# Designing a minibinder against bacterial fructoselysine-6-P-deglycase

The target was bacterial fructoselysine-6-P-deglycase, possibly a single domain of it.

Target sequence: MRSVIWYAPGKKKGRQLGELASQWPMIYTVAAGPLRPLGYKEGIVTLMEFTWTHGCVIESGEFRHGPLEIVEPGVPFLFLLGNDESRHTTERAINFVKQRTDNVIVIDYAEISQGLHPWLAPFLMFVPMEWLCYYLSIYKDHNPDERRYYGGLVEY

Starting binder: METRHEELFKEYEGKFKEKLKEKAEKRVEFLQKYYGMSTEEAEKLFKRMMKVNEEMIDEDDDN

The predicted pose of the binder on its target:
Amino acid sequence: MRSVIWYAPGKKKGRQLGELASQWPMIYTVAAGPLRPLGYKEGIVTLMEFTWTHGCVIESGEFRHGPLEIVEPGVPFLFLLGNDESRHTTERAINFVKQRTDNVIVIDYAEISQGLHPWLAPFLMFVPMEWLCYYLSIYKDHNPDERRYYGGLVEY
Amino acid sequence: METRHEELFKEYEGKFKEKLKEKAEKRVEFLQKYYGMSTEEAEKLFKRMMKVNEEMIDEDDDN
Repeated sequence: MRSVIWYAPGKKKGRQLGELASQWPMIYTVAAGPLRPLGYKEGIVTLMEFTWTHGCVIESGEFRHGPLEIVEPGVPFLFLLGNDESRHTTERAINFVKQRTDNVIVIDYAEISQGLHPWLAPFLMFVPMEWLCYYLSIYKDHNPDERRYYGGLVEY
Repeated sequence: METRHEELFKEYEGKFKEKLKEKAEKRVEFLQKYYGMSTEEAEKLFKRMMKVNEEMIDEDDDN
């Protein structure tokens, strides 16, 4: 499985995955439970601000209720895999997707947590997400601090 | 003269690291305040979380 990448903690893996993902026209971010707000913040806000990459967020428990239909070869997915009771819903989505596309990134809190409680996932998993988005911007030759509109540059 | 893009972006990396450390600190402080933990419990949790965060932030300075 060439494209399914289990994220190891740290900056180095973020660089590797950012280079890979820089080739993708968009990314579906999938999350459940305590990671739902992080999925939006990082998979929409950070991704779009740093990299100007199109993004969409899917709730893992709802994946089988419509979203599964868009899975096909080449469609890219980023899974935020928690270690709380909702973990199995994200694992089901991962198992479905990985059989149908090679463009899959999984960031697994179980590999990051060092025994910290599952509810703390959003406060730790944002770091690898931010490194991923930073390096994605680098490999797209885009300054992650550049803005066209945000911060009062234009009237809104 | 053209060089690798990574040389140009290395300057941005240092600034990004600083911002990321600040974000990590603020998030941990928010958690302490939100959950109303005792000072001793909060200090232990804060140190543990920050250690994990800093390992991921500084793991490989790659130069």

All structures and binding outcomes here were computed rather than measured.

## Trial 1: R27Q

The binder's Arg27, in helix 1, lay against target Phe123 and Phe126, near the like-charged target Lys41. Relative to the starting baseline, R27Q did not alter the predicted association. Gln27 kept both aromatic contacts and hydrogen-bonded to the Phe123 backbone, suggesting that packing mattered more here than charge.

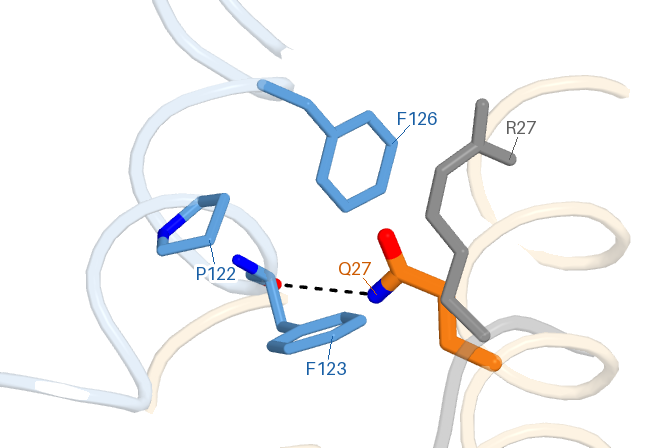
R27Q beside target Phe123 and Phe126, with the old side chain gray, the new one orange and target residues blue. In every panel, a dashed line is a polar contact in that particular model; some don't hold up in repeat predictions, and the text doesn't count them.

## Trial 2: E55H

Binder loop residue Glu55 hydrogen-bonded to target Gln114. Carrying E55H, the binder formed a predicted interaction that matched the baseline's. His55 had no lasting contact, so that bond was probably dispensable.

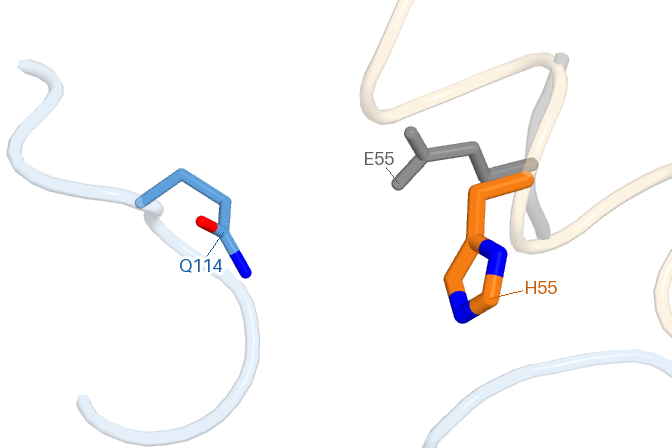
E55H with target Gln114.

## Trial 3: K19E

Lys19, in binder helix 1, formed a salt bridge with target Asp145. The model said K19E left the interface about as strong. Glu19 made no consistent contact. Salt bridges exposed to water often contribute little, which may have applied here.

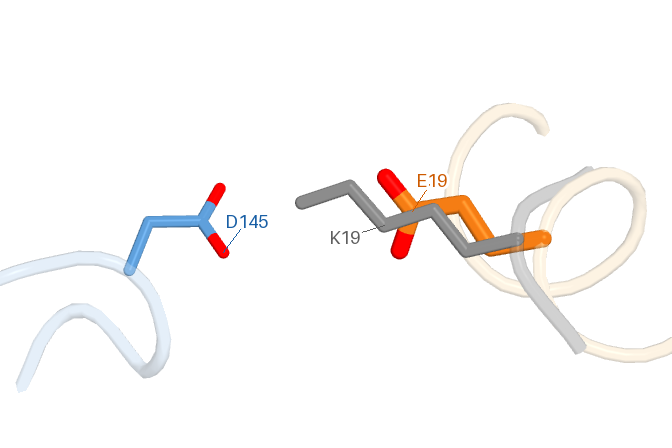
K19E with target Asp145.

## Trial 4: E59D

The binder's Glu59, in a loop, rested on target Gly10. E59D neither helped nor hurt predicted binding. The shorter Asp59 only grazed target Gly10, Lys11 and Lys12, while binder Asp60 gained a salt bridge to Lys11, perhaps compensating.

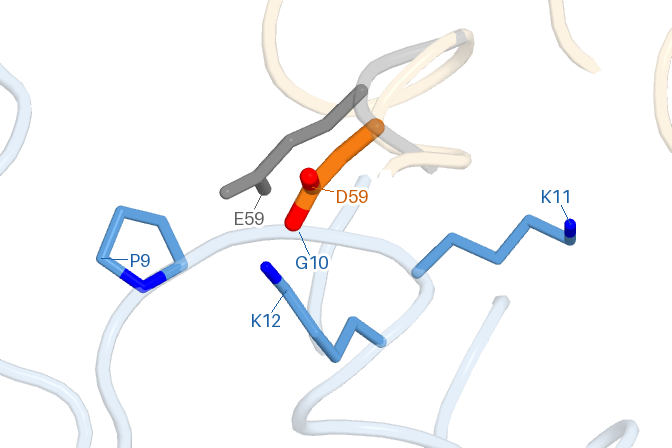
E59D near target Gly10, Lys11 and Lys12.

## Trial 5: N53M+D62E

Asn53, in binder helix 2, touched target Val127, while loop residue Asp62 had no regular partner. N53M+D62E did not change the predicted association. Binder Met53 kept Val127 and, like Met49, reached target Leu124, while Glu62 stayed free. The contacts did not explain why the added hydrophobic packing brought no gain.

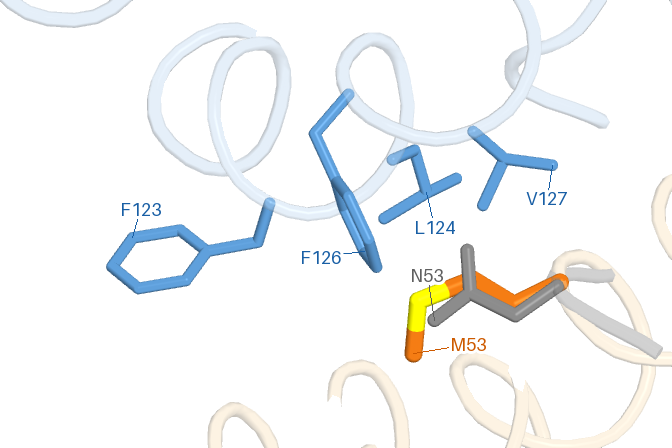
N53M with target Leu124 and Val127.

## Trial 6: R48Q

Arg48, in binder helix 2, packed against target Leu116 and hydrogen-bonded to the target's Gln114 backbone. With R48Q, the modelled interaction matched the baseline's. Gln48 retained only the Leu116 contact, so the hydrogen bond apparently added little.

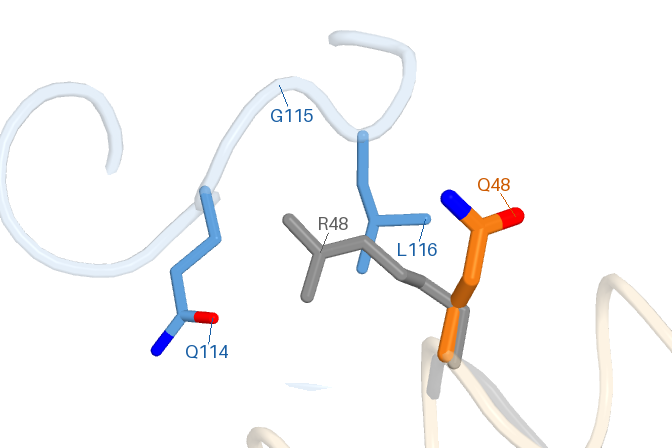
R48Q beside target Gln114 and Leu116.

## Trial 7: F9M

Phe9, in binder helix 1, sat against target Ile138. The model said F9M strengthened the interface, and this became the baseline.

Met9 kept Ile138 and added target Arg15. Nearby, binder His5 gained a backbone hydrogen bond with target Asp141, and Leu8 met Asp141 and His142, although binder Tyr12 left target Tyr134 and Lys15 lost its bridge to target Asp145. Replacing a rigid ring with a flexible chain may have let this end of the helix settle closer.

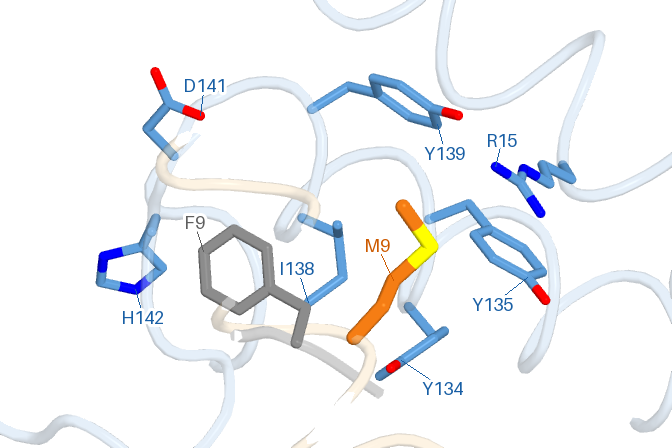
F9M among target Arg15, Ile138, Asp141 and His142.

## Trial 8: E54P

Glu54, in the loop just after binder helix 2, had no stable target contact. E54P helped predicted binding and was carried forward.

The binder shifted on the target, with Pro54 against target Gly14, Trp131 and Tyr135. Binder Met37 reached target Leu120, and Arg48 hydrogen-bonded to the target's Ile112 backbone, while a few helix 1 contacts lapsed. Proline restricts the backbone and offers a nonpolar ring, so either loop shape or aromatic packing could have been responsible.

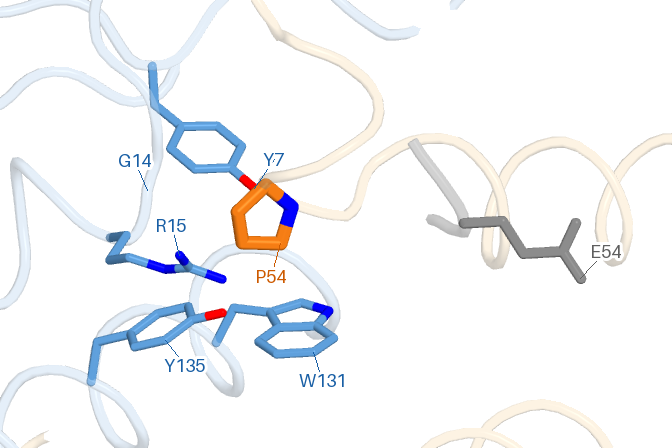
E54P with target Gly14, Trp131 and Tyr135, the old binder overlaid on the new pose.

## Trial 9: A24F+M49L

Ala24, in binder helix 1, only brushed target Phe126, while Met49, in helix 2, contacted target Phe123, Phe126 and Val127. Relative to the baseline, A24F+M49L greatly weakened the predicted association, and the pair was dropped.

Phe24 packed against Phe126, but Leu49 touched only target Leu124. The binder moved, losing the new Met37 and Arg48 contacts. The added ring may have crowded this hydrophobic patch, or branched leucine may have fitted it poorly. Neither substitution was tested alone.

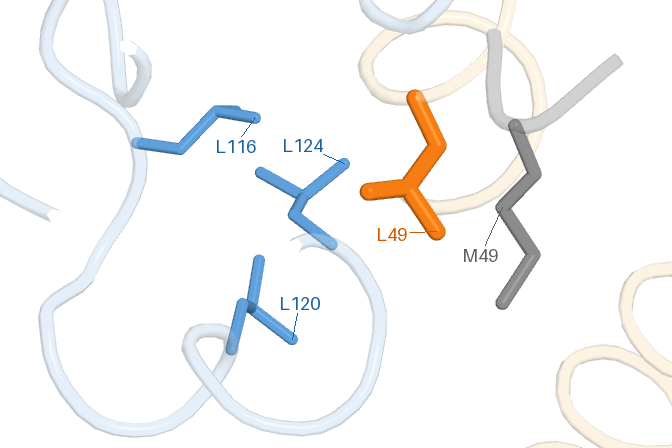
M49L near target Leu116, Leu120 and Leu124, the old binder overlaid on the new pose.

## Trial 10: L8M+N53Q

Leu8, in binder helix 1, touched target Ile138 and Asp141, and Asn53, in helix 2, now lay against target Trp131. Carrying L8M+N53Q, the binder formed a stronger predicted interaction than the baseline, which it replaced.

Met8 extended to target His142, while Gln53 added packing on target Val127 and a hydrogen bond to Trp131. Binder Met9 also reached target Tyr139, though Tyr12 lost a hydrogen bond to target Asn143. Extra reach plausibly helped, but the gain could not be assigned to either substitution.

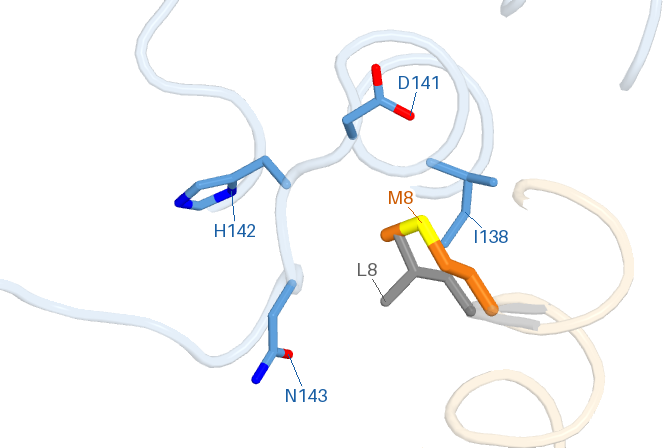
L8M with target Ile138, Asp141 and His142.

## Trial 11: H5P

His5, early in binder helix 1, contacted target Ile138 and Tyr139 and hydrogen-bonded to Asp141. The model said H5P left the strength of the interface intact. Pro5 kept only Tyr139, while binder Arg4 picked up Asp141. Proline is often tolerated near the start of a helix, and its neighbor may have offset the loss.

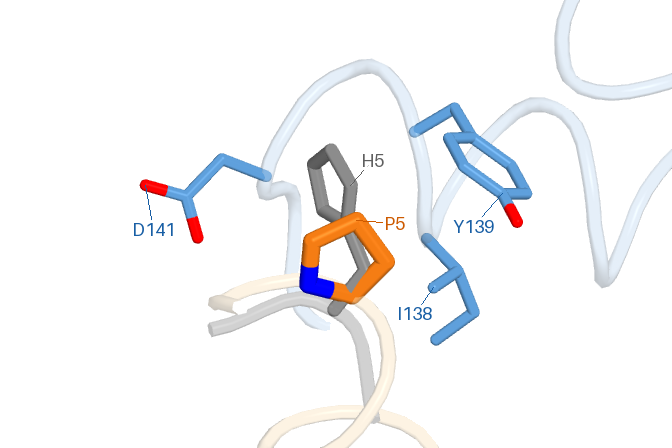
H5P beside target Ile138, Tyr139 and Asp141.

## Trial 12: V52M

Val52, in binder helix 2, packed against target Leu124 and Val127, with a backbone hydrogen bond to target Tyr7. V52M made no appreciable difference to computed binding. Met52 spread onto target Pro9, Ile112 and Pro128 but lost the hydrogen bond, possibly an even trade.

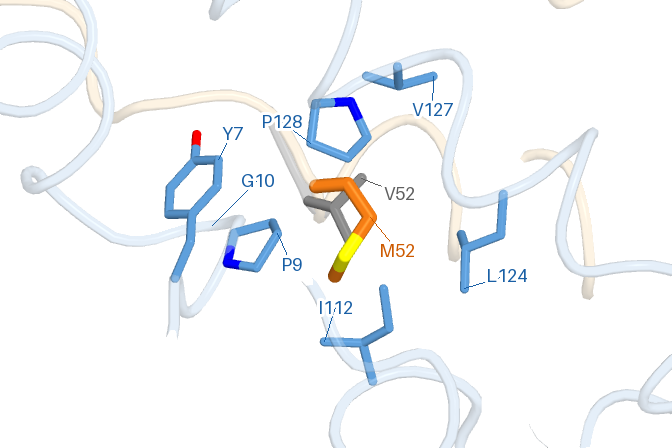
V52M among target Tyr7, Pro9, Ile112, Leu124, Val127 and Pro128.

## Trial 13: E13G

Glu13, in binder helix 1, lay against target Trp131 and Tyr134, with a backbone hydrogen bond to the latter. E13G did not alter the predicted association. Gly13 kept that bond without a side chain, and binder Ala24 and Met49 gained packing on target Phe126 and Phe123, respectively. The glutamate side chain seemed expendable.

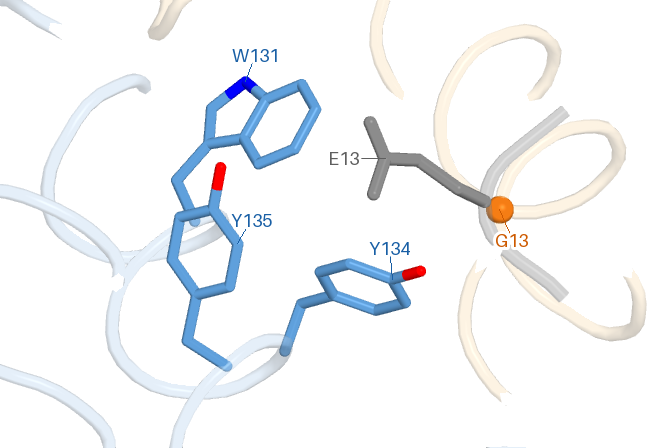
E13G with target Trp131 and Tyr134.

## Trial 14: R48K

Arg48, in binder helix 2, now hydrogen-bonded to the target's Ile112 backbone and touched Gln114, Leu116 and Leu124. With R48K, the modelled interaction equaled the baseline's. Lys48 bonded to the Gln114 backbone instead and kept Leu116. Like glutamine earlier, it suggested that several long polar side chains could serve here.

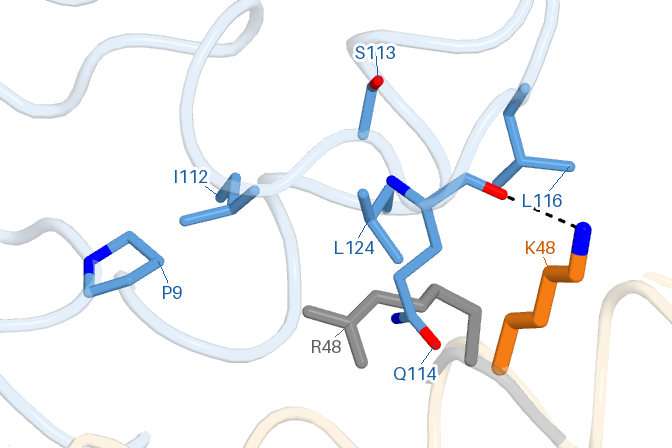
R48K near target Ile112, Gln114, Leu116 and Leu124.

## Trial 15: L31I+E55S

Leu31, in binder helix 1, rested on target Phe123, while loop residue Glu55 skimmed target Gly10 and Lys11. The model said L31I+E55S weakened the interface, so the baseline stood.

Ile31 still touched Phe123 and Ser55 grazed Lys11, leaving little in the contacts to explain the loss. Isoleucine suits helices less well than leucine, which might have mattered, but the two substitutions were not separated.

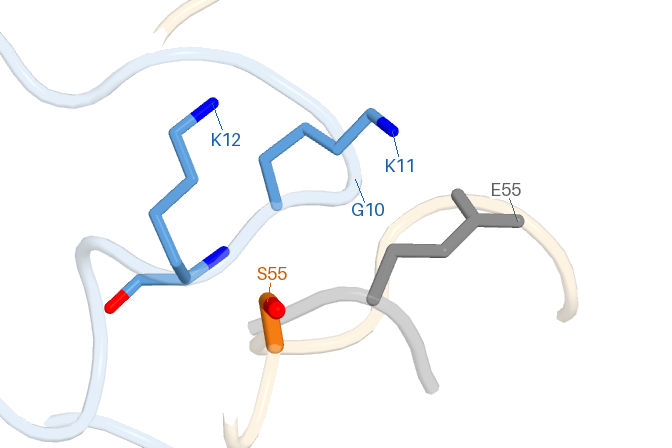
E55S near target Gly10, Lys11 and Lys12.

## Trial 16: H5F

The baseline's His5, in helix 1, still touched target Ile138 and Tyr139 and hydrogen-bonded to Asp141. H5F hurt predicted binding and was not kept.

Phe5 found no steady partner, and binder Met8 lost Ile138 and Asp141, while Tyr12 lost target Pro144. New contacts from binder Glu6 and Glu13 evidently did not compensate. Since proline had given up the same hydrogen bond without a penalty, the likelier cause was the larger ring disturbing neighboring packing.

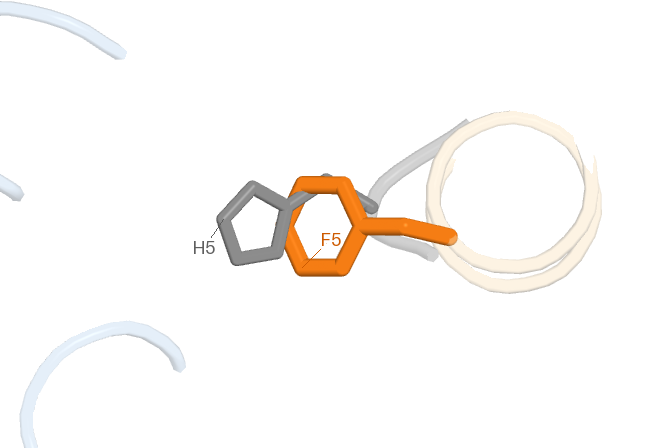
H5F, with the old binder overlaid on the new pose and no target residue close enough to draw.

## The best design and what this target wants

The best design came from trial 10 and carried L8M+F9M+N53Q+E54P. Its predicted binding was far better than that of the starting design, and its interface was modelled with confidence.

Final binder: METRHEEMMKEYEGKFKEKLKEKAEKRVEFLQKYYGMSTEEAEKLFKRMMKVQPEMIDEDDDN

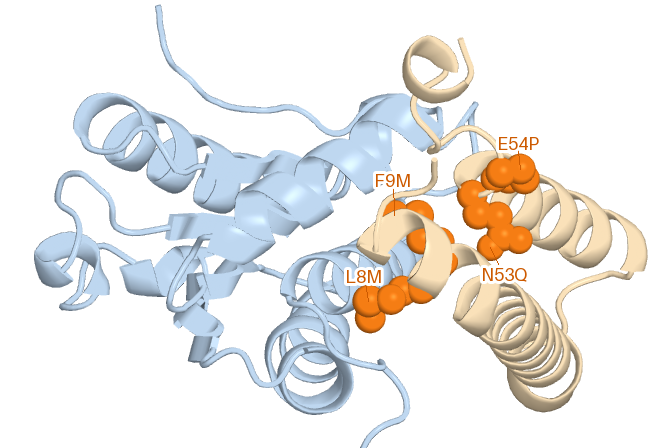
The final complex, with the target pale blue, the binder pale orange and the substituted side chains as orange spheres.

The predictions favored flexible hydrophobic side chains around target Ile138, Tyr139 and His142, supplied by binder Met8 and Met9, with histidine or proline at position 5. In the center, binder Phe16 and Leu20 covered the aromatic surface around target Trp131, though neither was varied. Binder Arg27, Leu31, Met49 and Val52 covered the hydrophobic patch of target Phe123, Leu124, Phe126 and Val127.

At the end of binder helix 2, the models favored proline at 54, alongside a Gln53 that hydrogen-bonded to target Trp131. Pro54 had no steady contact in the final model, so its role may have been to shape the loop. Position 48 accepted long polar side chains, and the particular charged residues at 13, 19, 27 and 59 appeared replaceable.

The predictions argued against phenylalanine at binder position 5, against L31I+E55S and, most strongly, against A24F+M49L. Extra hydrophobic contact alone did not reliably improve modelled binding, and the favored substitutions were those accompanied by new contacts for other binder residues too.